Substitutions in a minibinder against an N-acetyltransferase domain

The target was an N-acetyltransferase domain-containing protein from Streptosporangiaceae, possibly just one domain of it: MGDGGRFPASDGVEIRPARMDDEERVRGFLAELSPHTQALRFFTGLGDPGASMVRALLAVDERRDALLAVCGDTVVGHAMSFRGGESDVEIAVVVTDDWQGHGLGSRLVRRLLRRAAAGGARTVGMDVLGGNRKVLSMIRKEWPGAVMRVSSGTVEVSTKIDPG

The starting design was a 65-residue minibinder: SSLFAARSGDRGAWELFLLFILRPLLDQYSQSESVREVYRRHRARGESVEEILAAVDREIARVEA

Here is the predicted structure of the unmutated complex.
């Protein structure tokens, strides 16, 4: 099976590159992620509050990549990578509660890393909350040789990625 | 997992996510002295990543106005 990003998987979720016209979808996603009703204070301000943050989440260029997992018109997951850290790419992946345990995080990571490897990346870094047992378990299973270092309540993970 | 653990509202996860956004954003505005100064000042105060990112976002909006 080639790139299945244009067809919904059996769970109705499509993974695709982020686009700048996804701004409102991503703002909805951010509102869902916030731990409390004060999340909107982050977006308070004159004009277009949070615009730089939202644009950063959607950025795709030679140094940055971004993928969305979308169910209908709703963003249910986000993955991003950037160059400039200690590893060839640093990544972040977030999936909403309703979609955790459906393999969506793994699908996003795999797709993001495939794109990074196609761009020449050989190493990946990821910061994982120490309490995120599901992600840590996935990493140990997927990359048994990954180096893990605890730092300030997070686990800093680095590993090689196989170009293919 | 418990109902609480399944919510996306985990504060630690939220702050880690914001840190990943902050890093490339600061790289994008590395030539702006005012954005760098806002970042340094709020970081020196020991503010959370959320507070730092909010301040940086407001300064970017101001300089782009």
């Amino acid at each position: 099976m080639g790139d299945g990003g244009r067809f919904p998987a059996s769970d109705g979720v499509e993974i695709r590159p982020a686009r700048m016209d996804d701004e409102e979808r991503v703002r909805g996603f951010l509102a869902e992620l916030s731990p409390h009703t004060q999340a909107l204070r982050f977006f308070t301000g004159l004009g277009d509050p949070g615009a730089s943050m939202v644009r950063a989440l959607l950025a795709v260029d030679e140094r940055r990549d971004a993928l969305l997992a979308v169910c209908g018109d709703t963003v249910v997951g986000h993955a991003m990578s950037f160059r400039g850290g200690e590893s060839d790419v640093e990544i972040a992946v977030v999936v909403t509660d309703d979609w955790q345990g459906h393999g969506l995080g793994s699908r996003l990571v795999r797709r993001l890393l495939r794109r990074a490897a196609a761009g020449g990346a050989r190493t990946v870094g990821m910061d994982v909350l120490g309490g995120n047992r599901k992600v840590l378990s996935m990493i140990r299973k997927e990359w048994p040789g990954a180096v893990m270092r605890v730092s300030s309540g997070t686990v800093e993970v680095s590993t090689k990625i196989d170009p293919g | 997992s418990s109902l609480f653990a399944a919510r996306s509202g985990d504060r630690g996860a939220w702050e880690l996510f914001l840190l990943f956004i902050l890093r490339p954003l600061l790289d994008q505005y590395s030539q702006s002295e005012s954005v760098r100064e806002v970042y340094r000042r709020h970081r020196a105060r020991g503010e959370s990543v959320e507070e730092i990112l909010a301040a940086v976002d407001r300064e970017i909006a101001r300089v782009e106005a």

All structures and effects described here were computed, not measured.

The site combined nonpolar surface with charged groups. On the binder's first helix, Trp14, Phe17 and Ile21 covered a greasy patch that included target Leu30, Leu33, Met53 and Leu57, while binder Arg23 and Asp27 formed salt bridges with target Asp127 and Arg63. The binder's third helix lay against target Phe42, Ser52 and Arg55, and its N-terminal loop reached target Asp97.

In round 1, following Ala5Met, the complex was predicted to be far less stable than with the starting design. Binder Ala5 had only grazed target Gln100, and the variant could not be placed reliably on the target. So faint a contact did not explain the loss.

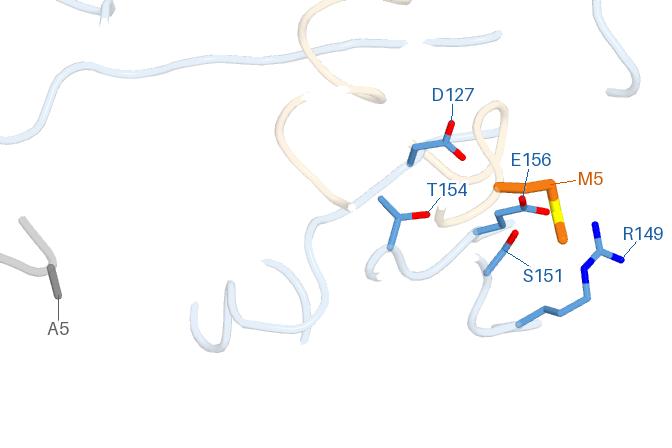
Ala5Met is overlaid on the earlier pose near target Asp127, Arg149 and Thr154, with the old side chain gray, the new one orange and target residues blue. Only one of the repeated predictions is pictured each time, with dashes for its possible hydrogen bonds; the discussion ignores those that don't recur across predictions.

Gly9Ala, in round 2, was computed to reduce affinity sharply. Binder Gly9 had brushed target Leu33, Ser34 and Pro35, and no dependable binding arrangement emerged with alanine. Glycine allows backbone angles that other residues resist, which the loop may have needed.

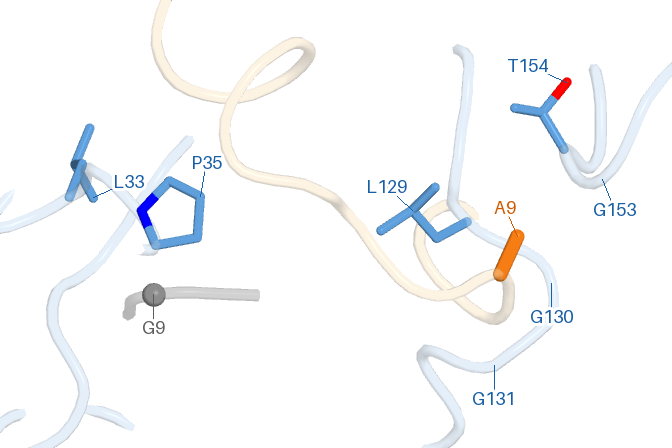
Gly9Ala is overlaid on the earlier pose near target Leu33, Pro35 and Leu129.

Round 3's Ser2Gly was expected to leave the binder far less able to bind. Binder Ser2 had no consistent target contact, and the variant's placement was uncertain, so the contacts offered no explanation.

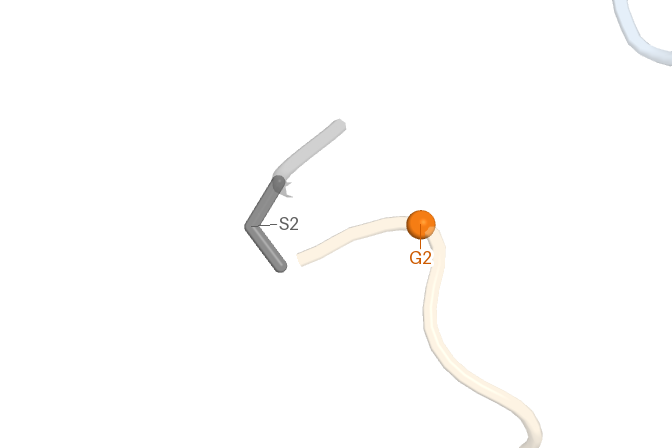
Ser2Gly is overlaid on the earlier pose, with no target residue close enough to draw.

With Ala5Ser in round 4, the modelled complex was far less stable, and again the binder's position was unresolved. Since small, polar serine fared as poorly as methionine, bulk alone seemed an unlikely cause.

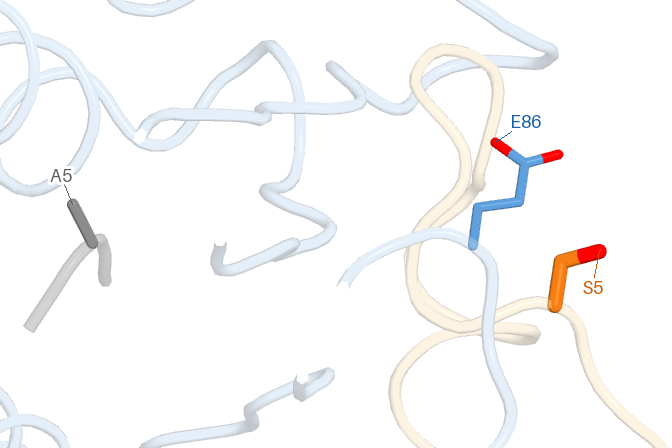
Ala5Ser is overlaid on the earlier pose near target Glu86.

In round 5, Gly9Thr was predicted to be a strongly affinity-reducing substitution. Like alanine, threonine gave no trustworthy placement, consistent with a need for glycine's flexibility or small size beside target Pro35. The starting design remained the current lead.

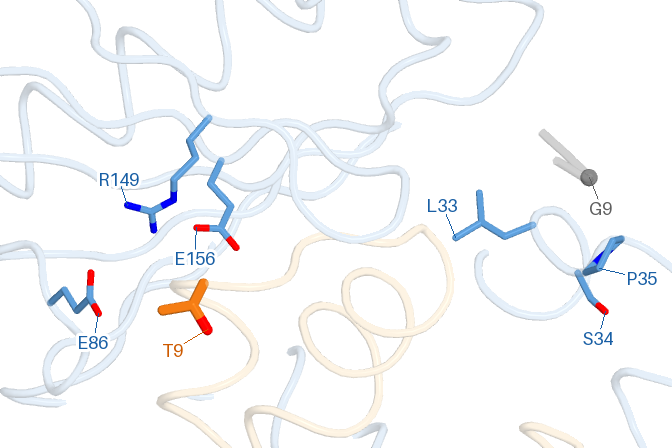
Gly9Thr is overlaid on the earlier pose near target Leu33, Ser34 and Pro35.

Pro24His, in round 6, was expected to leave the binder far better able to bind, and the variant became the current lead. Binder Pro24 had rested on target Phe82; histidine kept that contact and also reached target Ala56, Arg64 and Met80. Binder Asp27 gained packing on target Phe82, while binder Phe17, Arg23 and Leu53 lost theirs on target Leu30, Phe82 and Met53, respectively. The larger, polar aromatic ring probably suited this partly greasy, partly charged surface. Removing proline, which cannot donate a backbone hydrogen bond, may also have helped the first helix.

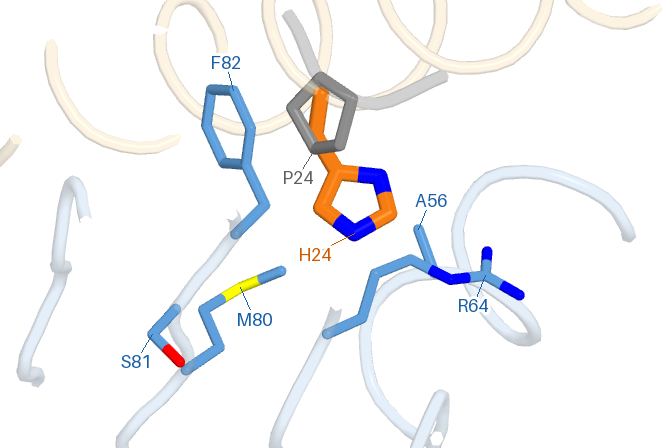
Pro24His is shown with target Ala56, Arg64, Met80 and Phe82.

After Ala6Gly in round 7, the complex was computed to be about as stable as the new lead's, and the substitution was not kept. Both residues made a backbone hydrogen bond to target Gln100, suggesting that the methyl group added little.

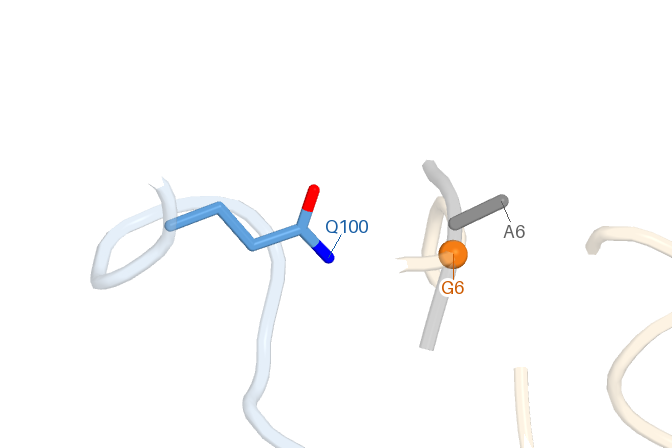
Ala6Gly is shown with target Gln100.

Round 8's Leu3Ile was predicted to be roughly affinity-neutral and was set aside. Isoleucine retained leucine's contacts with target Val93, Val135 and Ile139 and exchanged target Met126 for Val109. Binder Ser2 and Phe4 lost contacts, apparently at little net cost.

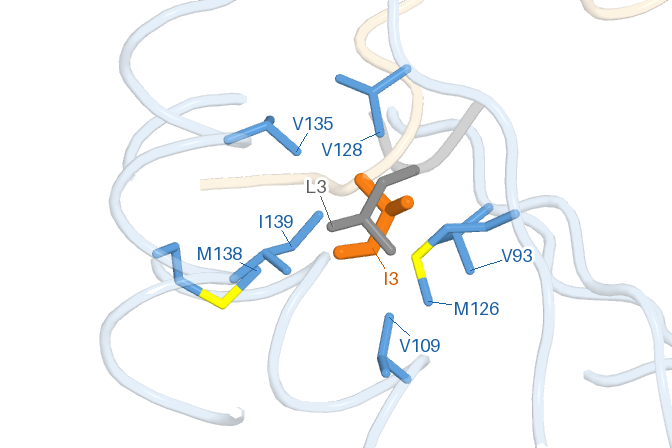
Leu3Ile is shown with target Val93, Val109, Met126, Val135 and Ile139.

Ala5Met, tried on the His24 lead in round 9, was expected to leave the binder less able to bind, and was dropped. Here binder Ala5 made a backbone hydrogen bond to target Gln100, whereas methionine only skimmed target Val93, Val95, Asn132 and Val135. Losing that bond, along with binder Asp27's packing on target Phe82, may have outweighed binder Leu53's renewed contact with target Met53.

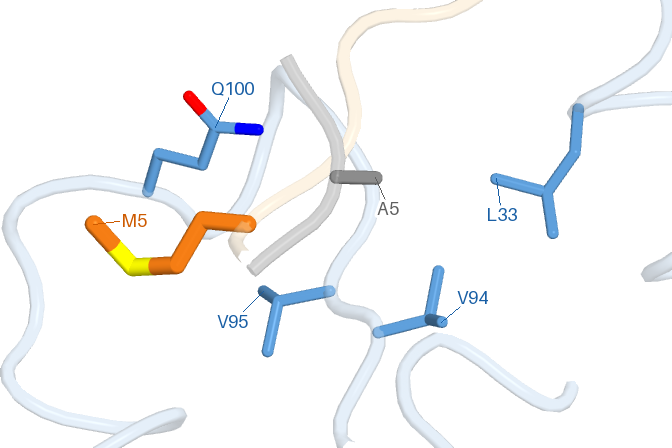
Ala5Met is shown with target Leu33, Val94, Val95 and Gln100.

Following Leu25Ile in round 10, the complex was predicted to be more stable, and this variant, still carrying His24, became the current lead. Both side chains lay against target Ser52, so the differences were elsewhere. Binder Leu53 regained target Met53, while binder Phe4, Arg7 and Ile60 lost contacts with target Met138, Asp97 and Ser52, respectively. Isoleucine branches closer to the backbone and may have adjusted how the helices sat, but the contacts did not clearly explain the gain.

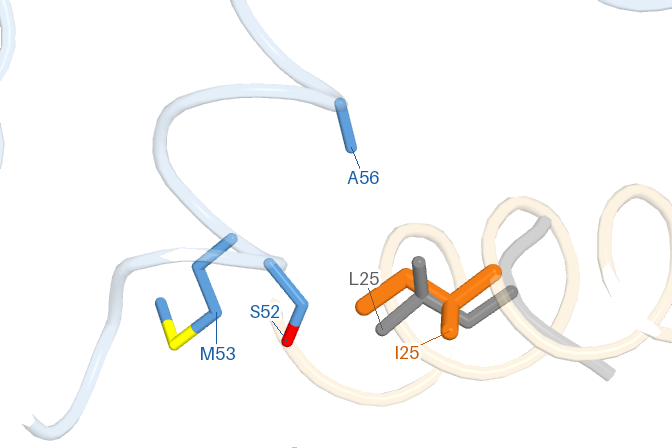
Leu25Ile is shown with target Ser52, Met53 and Ala56.

In round 11, Ser2Gly was computed to be about neutral for affinity and was not adopted. Serine's packing on target Ala92 gave way to a backbone-to-backbone hydrogen bond with target Ile91, and binder Ser1, Phe4 and Asp57 gained contacts. The contrast with round 3 showed how much a substitution's effect could depend on the surrounding design.

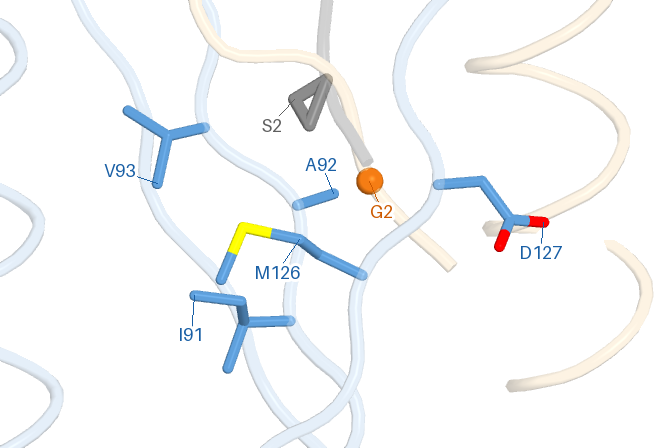
Ser2Gly is shown with target Ile91, Ala92 and Asp127.

Leu3Phe, in round 12, was expected to leave the binder about as able to bind, so the current lead stood. By now binder Leu3 only brushed target Val93, and phenylalanine merely grazed target Ala92, Val93 and Asp127. The larger ring apparently found no snug pocket.

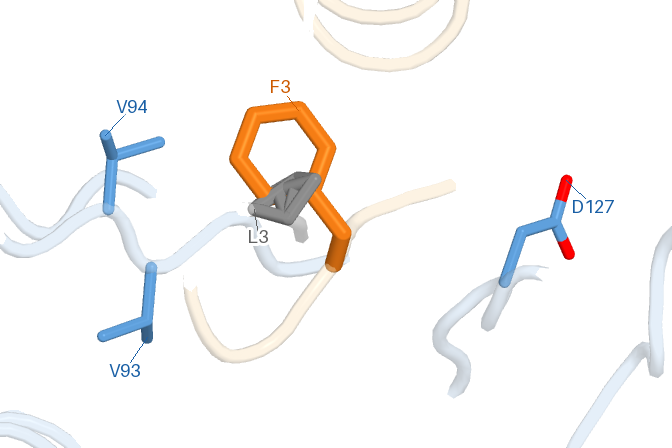
Leu3Phe is shown with target Val93, Val94 and Asp127.

With Ser1Asn in round 13, the modelled complex was about equally stable, and serine stayed. Binder Ser1 had nestled against target Met126 and formed a backbone-to-backbone hydrogen bond with target Asp127. Asparagine made only glancing contact with target Leu129, Asn132 and Val135, suggesting that the terminal interactions contributed little.

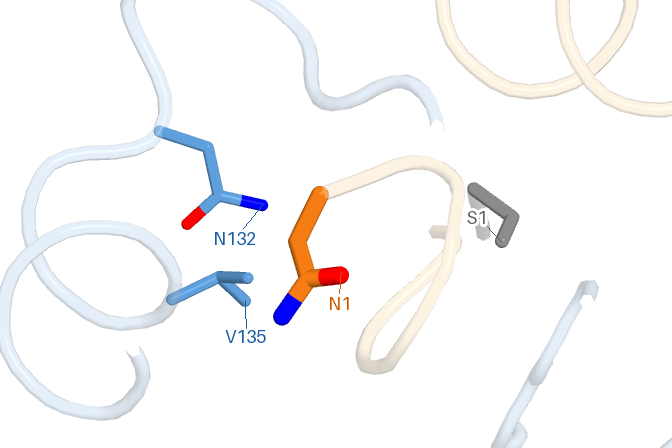
Ser1Asn is shown near target Asn132 and Val135, with the old binder overlaid on the new pose.

Round 14's Asp57Met was predicted to reduce affinity greatly and was rejected. Binder Asp57, on the third helix, had hydrogen-bonded to the backbone of target Ala51 and Ser52 and to the Ser52 side chain. A carboxylate suits the start of a helix like this one, where backbone NH groups lack partners. Methionine kept contact with target Pro49 and added target Met53 but made none of those bonds, the likely cause of the decline. Binder Trp14 also lost its packing on target Leu33, Ser34 and Pro35, suggesting a wider shift.

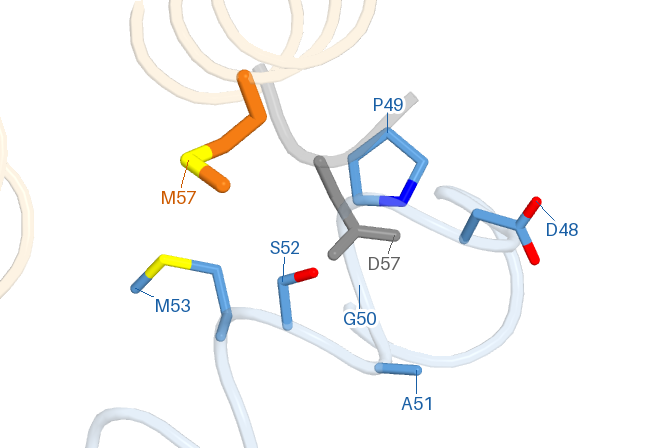
Asp57Met is shown with target Pro49, Ala51, Ser52 and Met53.

Ser1Ala, in round 15, was expected to leave binding about unchanged and was not carried forward. Serine's packing and backbone bond gave way to faint contacts with target Glu90, Ile91, Met126 and Asp127, again pointing to a tolerant chain end.

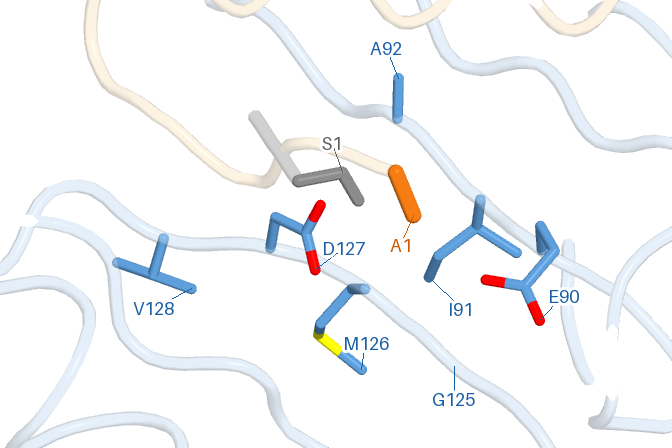
Ser1Ala is shown with target Glu90, Ile91, Met126 and Asp127.

After Glu64Asp in round 16, the complex was computed to be about equally stable, and glutamate was retained. Binder Glu64 had formed a salt bridge with target Arg55, which the shorter aspartate scarcely reached. The bridge was probably worth little, as is common when water competes for both charges.

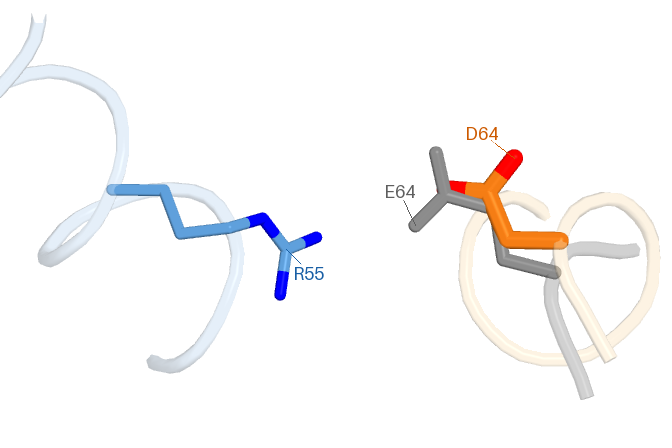
Glu64Asp is shown with target Arg55.

In round 17, Gly12Val was predicted to lower affinity and was discarded. Binder Gly12, on the first helix, had lightly touched target Leu129. Valine packed against that residue, but binder Leu16, one turn along, lost target Asp127 and Val128 and met target Thr154 instead. The added bulk may have displaced a more useful neighbor.

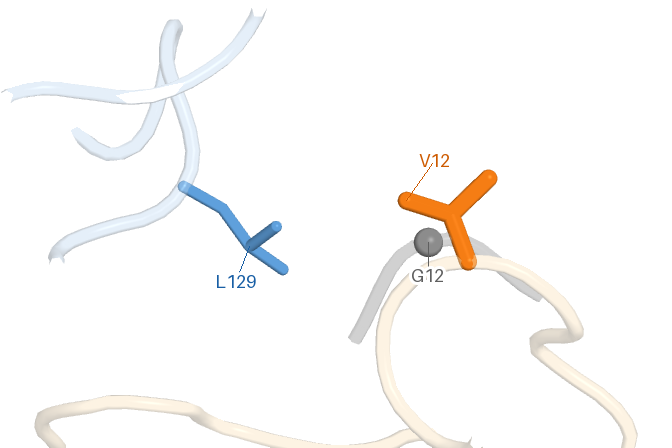
Gly12Val is shown with target Leu129.

The best design overall carried Pro24His and Leu25Ile, had a confidently modelled interface, and was predicted to bind far better than the start: SSLFAARSGDRGAWELFLLFILRHILDQYSQSESVREVYRRHRARGESVEEILAAVDREIARVEA

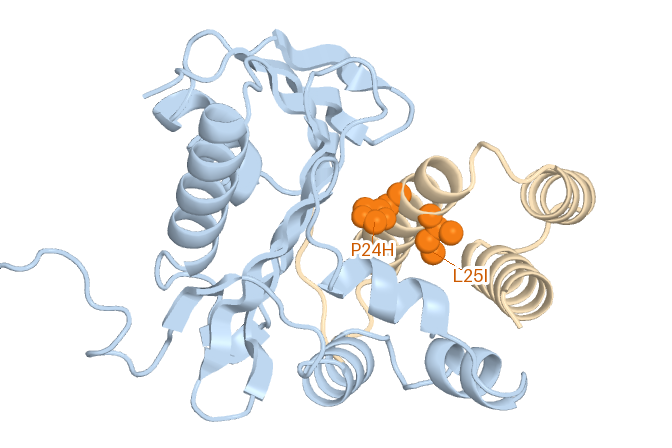
The final complex is shown with the target pale blue, the binder pale orange, and the side chains introduced by Pro24His and Leu25Ile as orange spheres.

The predictions favored a first helix with histidine rather than proline at position 24, facing target Ala56, Arg64, Met80 and Phe82, and isoleucine rather than leucine at 25, beside target Ser52. On the third helix, they favored a hydrogen-bond acceptor, aspartate, over nonpolar methionine at 57. Much of the remaining interface came from the binder's hydrophobic Trp14, Leu16, Phe17, Phe20, Ile21 and Leu53, with binder Arg23 and Asp27 matching opposite target charges, although these positions were never varied.

Binder positions 1, 2, 3, 6 and 64 tolerated the substitutions tried once His24 was present. Besides methionine at 57, the predictions argued against valine at 12, methionine at 5, and, as tested only in the starting design, serine at 5 and alanine or threonine in place of Gly9.